# Varying a minibinder against a schistosome fatty acid-binding protein

The target was a fatty acid-binding protein from Schistosomatidae, the blood flukes.

Target sequence: MSSFLGKWKLSETHNFDAVMSKLGVSWPIRQMGNTVTPTVTFTMDGDTMTMLTESTFKNLSVTFKFGEEFDEKTSDGRNVKSVVTKDSESKITQTQKDAKNTTVIVREIVGDTMKTTVTVDDVTAIRNYKRL

Starting sequence of the 94-residue minibinder: GKEEKLRKLAKLARKYGVDEKLVEKFEKSIGKGDPKLFMIVAFDTAEKAAAASKEKAERALEKIVEVAEIYDKNGGYDEEVEELFFELIDIVDE

Backbone model:
Amino acid sequence: MSSFLGKWKLSETHNFDAVMSKLGVSWPIRQMGNTVTPTVTFTMDGDTMTMLTESTFKNLSVTFKFGEEFDEKTSDGRNVKSVVTKDSESKITQTQKDAKNTTVIVREIVGDTMKTTVTVDDVTAIRNYKRL
Amino acid sequence: GKEEKLRKLAKLARKYGVDEKLVEKFEKSIGKGDPKLFMIVAFDTAEKAAAASKEKAERALEKIVEVAEIYDKNGGYDEEVEELFFELIDIVDE
Repeated sequence: MSSFLGKWKLSETHNFDAVMSKLGVSWPIRQMGNTVTPTVTFTMDGDTMTMLTESTFKNLSVTFKFGEEFDEKTSDGRNVKSVVTKDSESKITQTQKDAKNTTVIVREIVGDTMKTTVTVDDVTAIRNYKRL
Repeated sequence: GKEEKLRKLAKLARKYGVDEKLVEKFEKSIGKGDPKLFMIVAFDTAEKAAAASKEKAERALEKIVEVAEIYDKNGGYDEEVEELFFELIDIVDE
């Protein structure tokens, strides 16, 4: 997991508006989401990982253990059940479920890039981060 | 008037460093009206202005949420949504 630790800045985004639209996010909030360039910070305390997302308007933090379901309120306001699985030392998959949707977020460290995909049904966004 | 408020947004957008091509496109649209372009420039300006002030960022976010709620309730952009955007611009201008 050490390759994830530290701070990451959004550097590349594709098709994120389509994913937000699929999730029922209104146009004004989607525009805010398309404008901000958040940072993500991973820290670990024992077997517990914390992911802090920071942006101009909102900061969000989730704390979890791999393989254990937790409650999460997403940045767009959905209340979901989440689980994060460890695919490898450099790749994790987060699954978020509510009554309407399942969202799958795959994060993979490749060098100084965290390659991130967000998938809802047949719609996939790319949101890549660079190590700060 | 409305045109004066829109030109005020263009000045604020330049002050806070919104992309000049976007601002020029917005300015050219003022006479005809382009609600989508207005909203995009307003949001970008608000984001950049809010970066320097936590209080302004909190107030802007509250207004953006209100804009979104009314936008959804009304089925899109209308005069009520437009007025809320002018209130957002006033927060930016403080």

The site on the target comprised the helical residues W27, P28, I29, Q31, M32 and T35 and the loop residues S26, V36, T56 and F57. The starting binder faced it with helices 3 and 4.

All structures and effects on binding were computed, not measured. Each round added mutations to the running best, initially the starting design, and was compared with it. Residues below are the binder's unless assigned to the target.

## Round 1: F43A + A57M

F43, in helix 3, lay against target P28 and Q31, while A57, in helix 4, grazed target T56 and F57. The F43A + A57M variant was predicted to bind far worse and was dropped. It had no reliable bound position. Removing the ring may have left a hollow, or methionine may have crowded the target's loop.

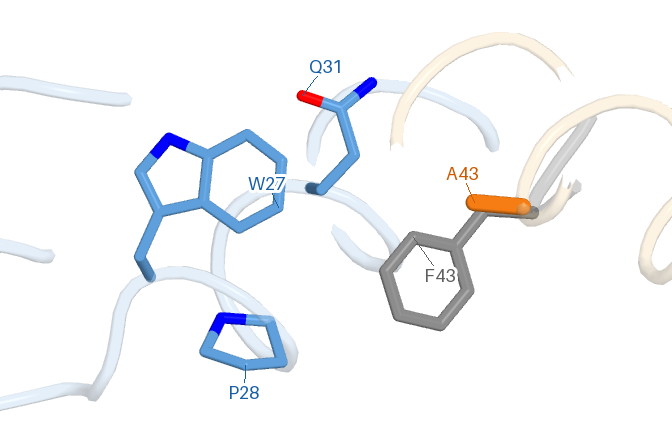
F43A, laid onto the earlier design's pose, with the old side chain gray, the new one orange, and target W27, P28 and Q31 blue. Dashes in these pictures mark polar contacts in a single prediction; only those that persist from model to model count as bonds in the text.

## Round 2: E47M + I64L

E47, in helix 3, touched target T35, T56 and F57 and hydrogen-bonded to that T56. I64, in helix 4, met target M32 and F57. Incorporating E47M + I64L was expected to reduce affinity, so neither was kept. The variant's placement was uncertain. Methionine gave up glutamate's polar tip while remaining long, and leucine's different branching may have fitted less well.

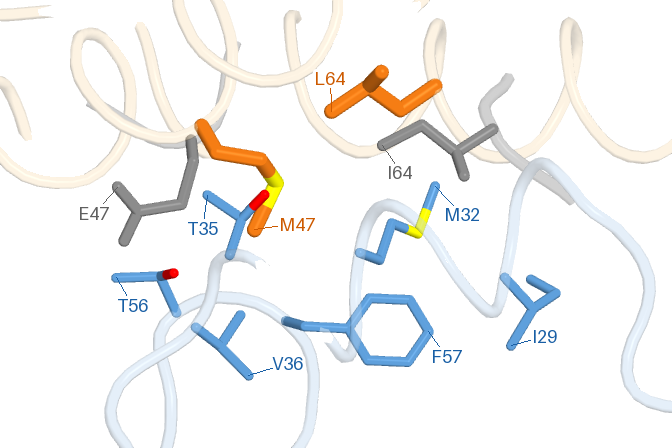
E47M + I64L beside target M32, T35, T56 and F57.

## Round 3: M39W + F43T

In helix 3, M39 rested on target W27, and F43 on target P28 and Q31. Consider M39W + F43T, which greatly worsened predicted binding and was discarded. No dependable pose emerged. Threonine, like alanine, may have been too small for position 43, although the bulky tryptophan could also have interfered.

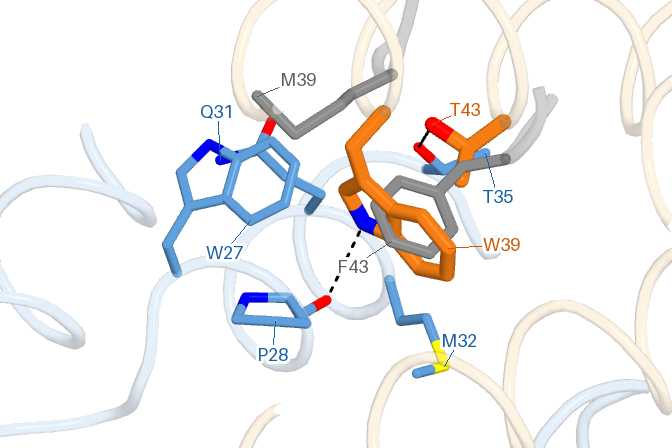
M39W + F43T near target W27, P28 and Q31.

## Round 4: I40Q + A50Y

I40 and A50, spaced along helix 3, contacted target W27 and F57 respectively. After I40Q + A50Y, the modelled interface was far less stable, and the running best stood. The new contacts could not be assigned. A polar amide may have suited the target's tryptophan poorly, and tyrosine may have overfilled alanine's space.

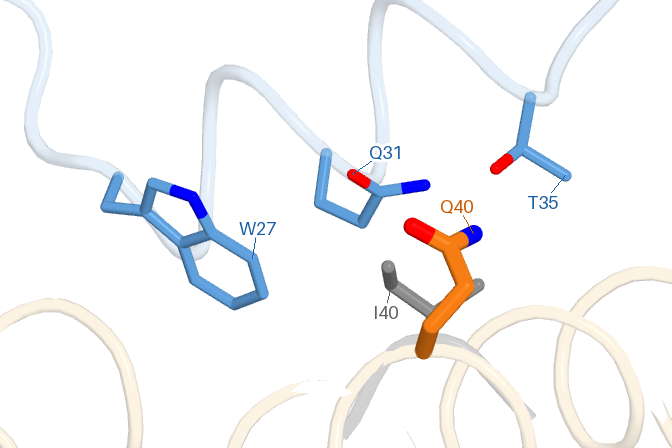
I40Q, laid onto the earlier design's pose, with target W27, Q31 and T35.

## Round 5: L61A + V67I

In helix 4, L61 sat against target M32 and F57, and V67 against target P28. The binder was modified through L61A + V67I, and its predicted affinity fell. The variant lacked a clear pose and was set aside. Shortening leucine plausibly removed nonpolar packing, though neither mutation was tested alone.

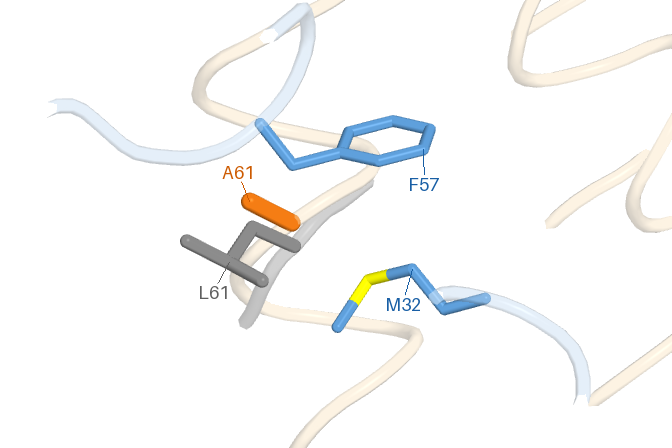
L61A beside target M32 and F57.

## Round 6: D44P + A60I

D44, in helix 3, only brushed target T35, as A60, in helix 4, did target F57. With D44P + A60I, the binder was predicted to be about as tight as the running best, which stayed in place. I60 now packed against target F57, while P44 remained marginal. Proline's tendency to disturb helices may have cancelled a packing gain.

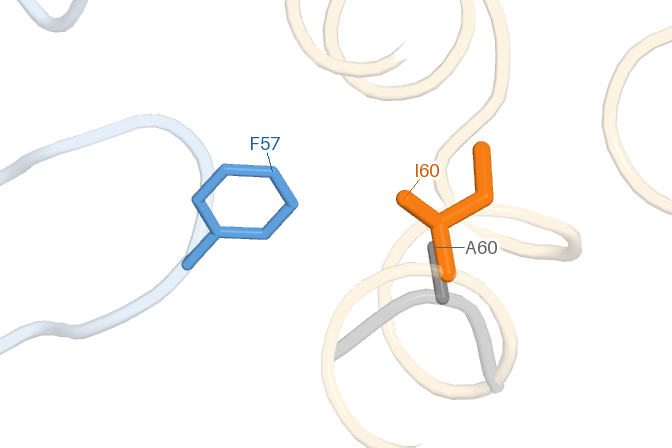
A60I next to target F57.

## Round 7: K36R + M39Q

K36 and M39, a turn apart in helix 3, both leaned on target W27. The K36R + M39Q variant bound worse in the prediction and was rejected. Its bound geometry was unresolved. Both mutations brought in broad polar groups, perhaps poorer partners for that ring than methionine and lysine's slender chain.

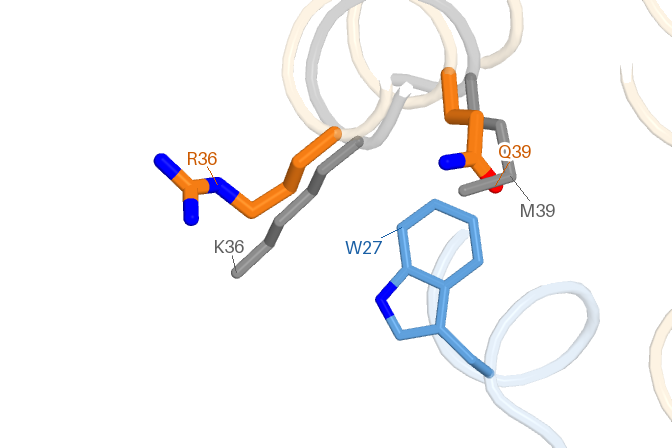
K36R + M39Q around target W27.

## Round 8: E27A + D90K

Neither E27, in helix 2, nor D90, in helix 5, touched the target consistently. Incorporating E27A + D90K sharply reduced computed affinity, and the pair was dropped. No trustworthy pose remained, and the contacts did not explain the result. An effect of the altered charge on the binder's fold was one possibility.

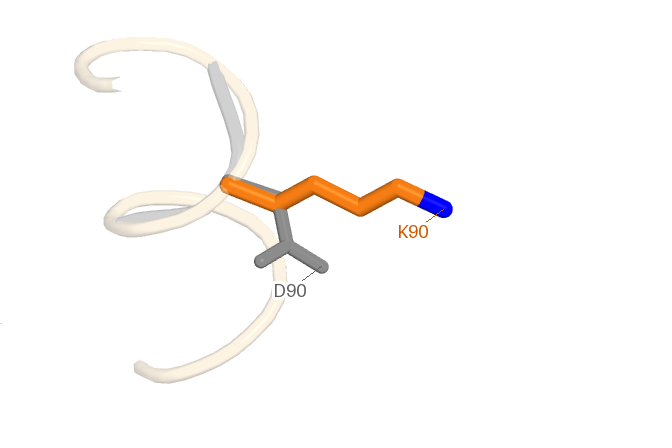
D90K, laid onto the earlier design's pose, with no target residue close enough to draw.

## Round 9: M39V + E47L

M39 touched target W27, while E47 spanned target T35, T56 and F57. The pair considered, M39V + E47L, worsened modelled binding and was not retained. The binder could not be placed with confidence. Valine may have lacked methionine's reach, and leucine could not reproduce the hydrogen bond to target T56.

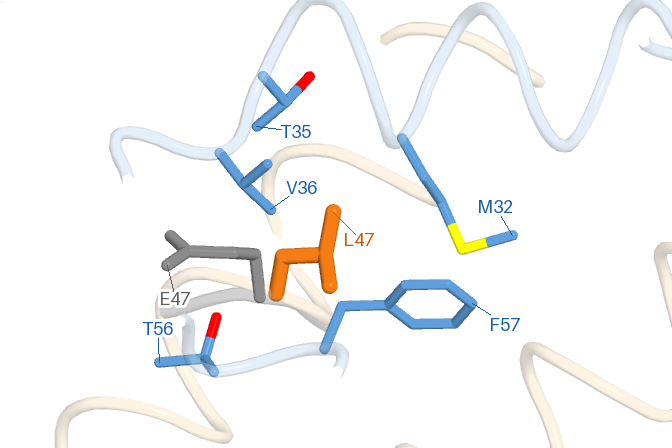
E47L among target T35, V36, T56 and F57.

## Round 10: A68S + D72A

In helix 4, A68 nestled against target P28 and I29, and D72 skimmed target S26. The predicted interface after A68S + D72A was less stable, so both were left out. With the pose uncertain, the cause was too: serine may have put a hydroxyl in a nonpolar spot, while alanine removed a possible polar partner for target S26.

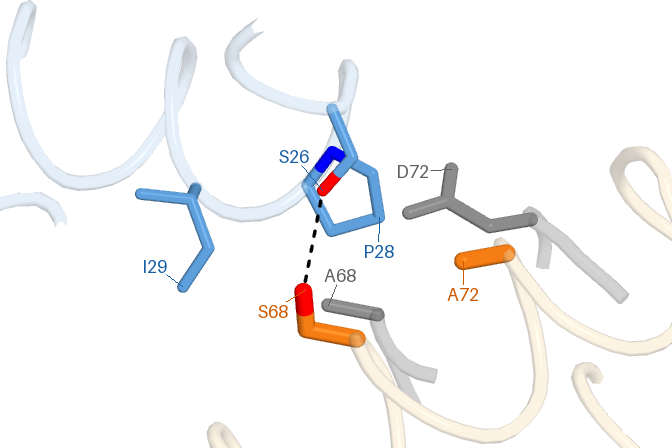
A68S + D72A near target S26, P28 and I29.

## Round 11: F43L + V65M

F43 contacted target P28 and Q31, whereas V65, in helix 4, had no lasting target contact. When the binder was modified through F43L + V65M, its predicted affinity rose greatly, making this variant the running best.

L43 kept both partners, and M65 lightly touched target I29. Elsewhere, E47 exchanged target T35 for V36, and D72 settled against target S26. Leucine, still hydrophobic but smaller than phenylalanine, may have let the helices seat better, although its contribution could not be separated from methionine's.

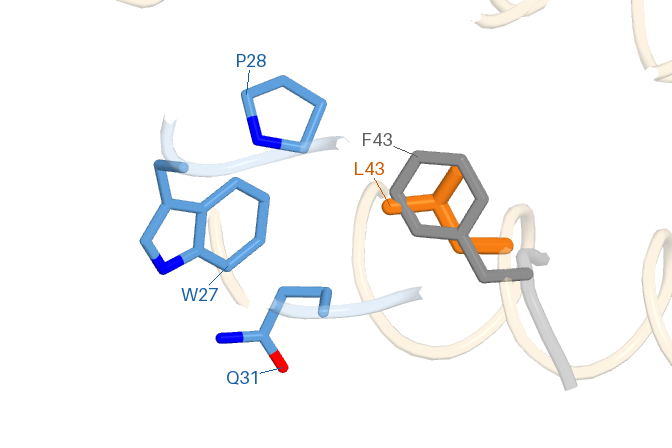
F43L beside target W27, P28 and Q31.

## Round 12: L43Y + E47R

L43 lay on target P28 and Q31, and E47 met target V36, T56 and F57. With L43Y + E47R, the binder was predicted to be far looser than the running best and was discarded. No convincing pose was found. Tyrosine may have crowded the target's helix, while arginine added length and reversed the charge at position 47.

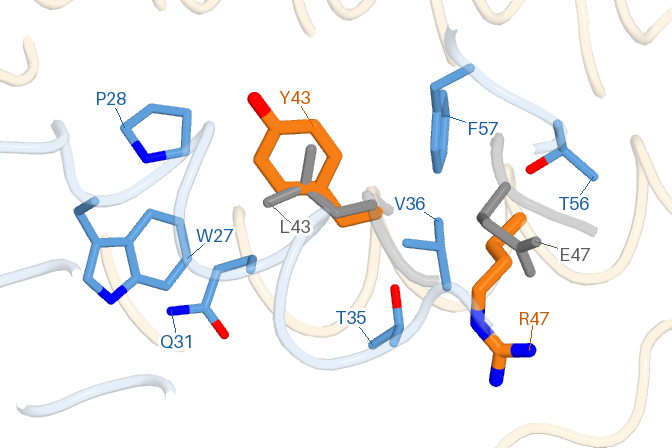
L43Y + E47R with target P28, Q31, V36, T56 and F57.

## Round 13: A60V + V67I

A60 scarcely reached target F57, and V67 rested on target P28. The A60V + V67I variant was predicted to bind better and became the running best.

V60 packed against target F57, and I67 stayed on target P28. D44 and E47 gained packing with target T35, while I64 lost it with target F57 and D72 with target S26. Modestly larger hydrophobic side chains probably filled spare room. V67I had also appeared in round 5, suggesting that L61A was the liability there.

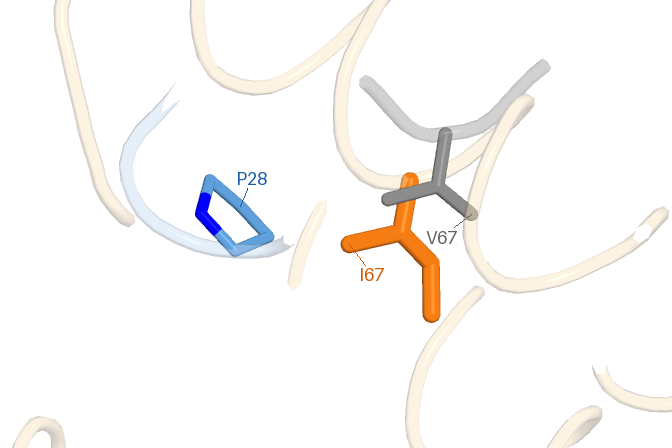
V67I next to target P28.

## Round 14: I40L + E47T

I40 touched target W27. E47 contacted target T35, V36 and T56, hydrogen-bonding to the last. Incorporating I40L + E47T boosted computed affinity, and both mutations joined the running best.

L40 reached target Q31 as well as W27, and T47 lay against target T35 and F57. L43 gained target W27, K48 met target T35, and D44 traded packing for a hydrogen bond to that same threonine. The bond to target T56 thus appeared dispensable. A shorter residue at 47, different branching at 40, or both may have improved the fit of helix 3.

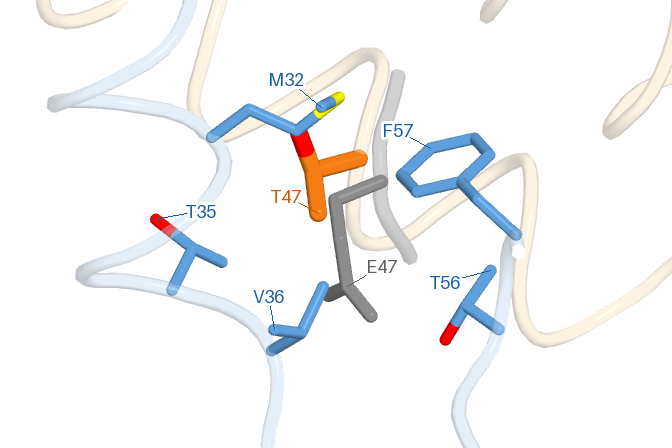
E47T among target T35, V36, T56 and F57.

## Round 15: D44E + T47V

D44 hydrogen-bonded to target T35, and T47 touched target T35 and F57. Consider D44E + T47V, which left predicted binding about the same and was not adopted. V47 added target M32 and V36, but E44 merely packed against target T35, and D72 lost a hydrogen bond it had been making to target S26. Extra nonpolar contact may have balanced the polar losses.

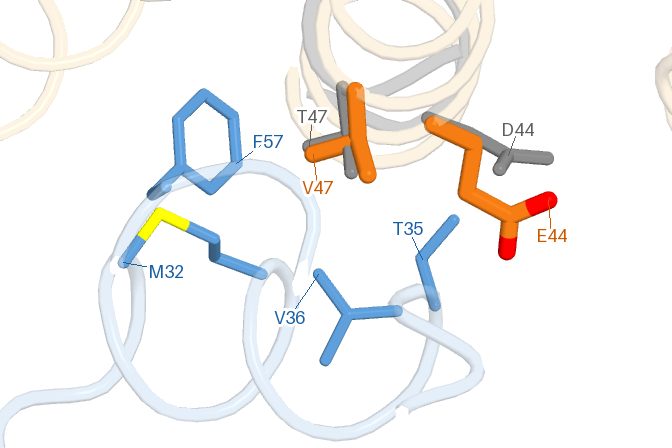
D44E + T47V near target M32, T35, V36 and F57.

## Round 16: K48L + A51S

In helix 3, K48 lay against target T35, and A51 grazed target T56. After K48L + A51S, the modelled interface was about as stable as before, and the running best was unchanged. Both replacements kept those contacts. D44 gained a hydrogen bond to target Q31, while K36 left target W27. Positions 48 and 51 seemed peripheral enough to tolerate these mutations.

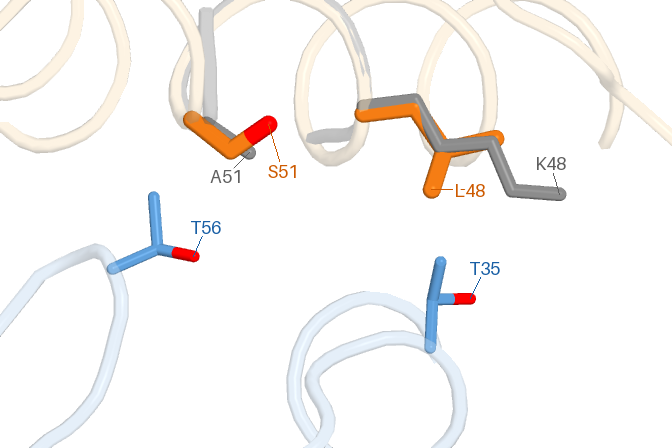
K48L + A51S beside target T35 and T56.

## Round 17: T47Y + A50L

T47 and A50 both contacted target F57, and T47 also met target T35. Modified through T47Y + A50L, the binder fell steeply in predicted affinity and was rejected.

Y47 lay on target M32, T35 and V36, while L50 only brushed target M32 and T56. Both positions lost their packing with target F57, as did V60, and D44's hydrogen bond and K48's contact with target T35 disappeared. The added bulk probably wedged this end of the interface apart.

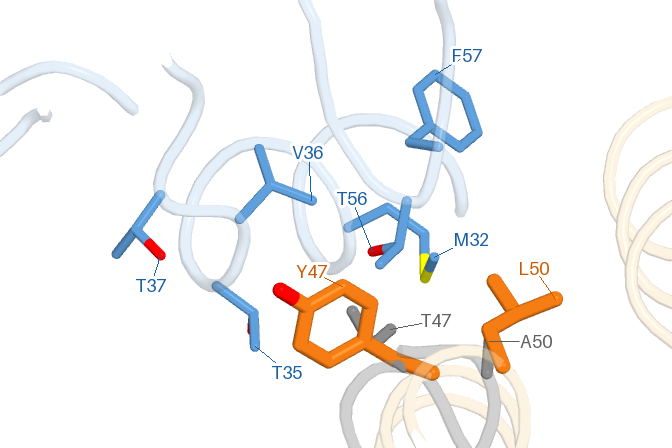
T47Y + A50L with target M32, T35, V36, T56 and F57.

## Round 18: K48H + A68E

K48 touched target T35, and A68 sat against target P28 and I29. With K48H + A68E, the binder was computed to be far looser than the running best and was dropped.

H48 kept its partner. E68 hydrogen-bonded to target S26 but abandoned target P28 and I29. D72 lost its own bond to that serine, and K36 lost target W27. A long, charged side chain likely could not fit alanine's nonpolar niche, though histidine may have contributed.

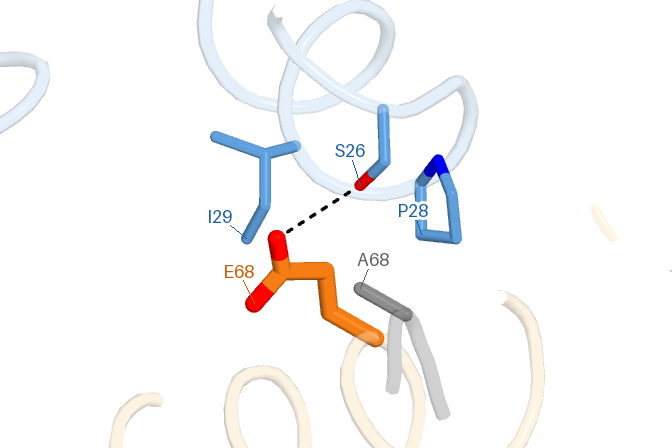
A68E near target S26, P28 and I29.

## Round 19: L61Q + Y71R

In helix 4, L61 bridged target M32 and F57, and Y71 covered target W27 and P28. The L61Q + Y71R variant was predicted to bind worse and was not kept. Q61 retained only target F57, and R71 only target W27. M65 gained packing with target I29, but D72 lost its hydrogen bond to target S26. The more polar replacements probably covered these hydrophobic patches less fully.

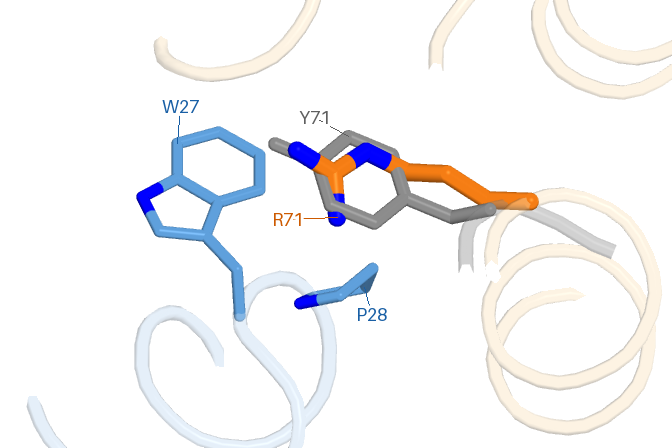
Y71R beside target W27 and P28.

## The overall best design

The best design came from round 14 and carried I40L + F43L + E47T + A60V + V65M + V67I. It was predicted to bind far better than the start, with a confidently modelled interface.

Final sequence: GKEEKLRKLAKLARKYGVDEKLVEKFEKSIGKGDPKLFMLVALDTATKAAAASKEKAERVLEKIMEIAEIYDKNGGYDEEVEELFFELIDIVDE

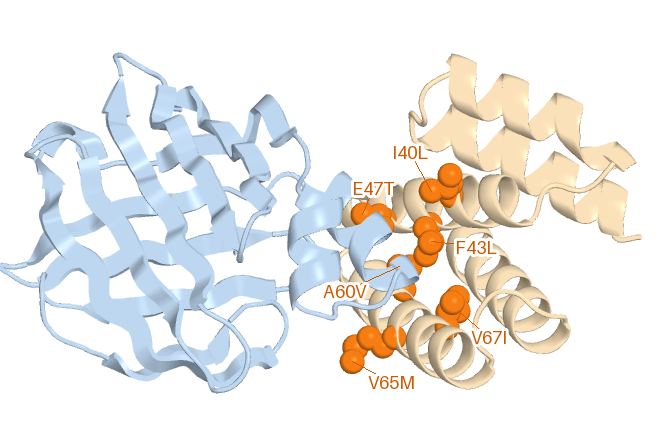
The whole final complex, with the target pale blue, the binder pale orange and side chains that differ from the start as orange spheres.

## What this target wants from a binder

The predictions favored closely fitted hydrophobic cover for two patches, though paired mutations left individual preferences as inferences. Around target W27 and P28, they favored leucines at 40 and 43, isoleucine at 67 and a small alanine at 68, flanked by K36, M39 and the aromatic Y71. Around target M32 and F57, they favored V60, L61 and I64, alanines at 50 and 57, and a compact threonine or valine at 47. Aspartates at 44 and 72 supplied hydrogen bonds to target T35 and S26 respectively.

The predictions disfavored variants with large side chains at 47 or 50, very small or aromatic ones at 43, or polar ones at 39, 40, 61 or 68. Charge changes away from the interface also warranted caution.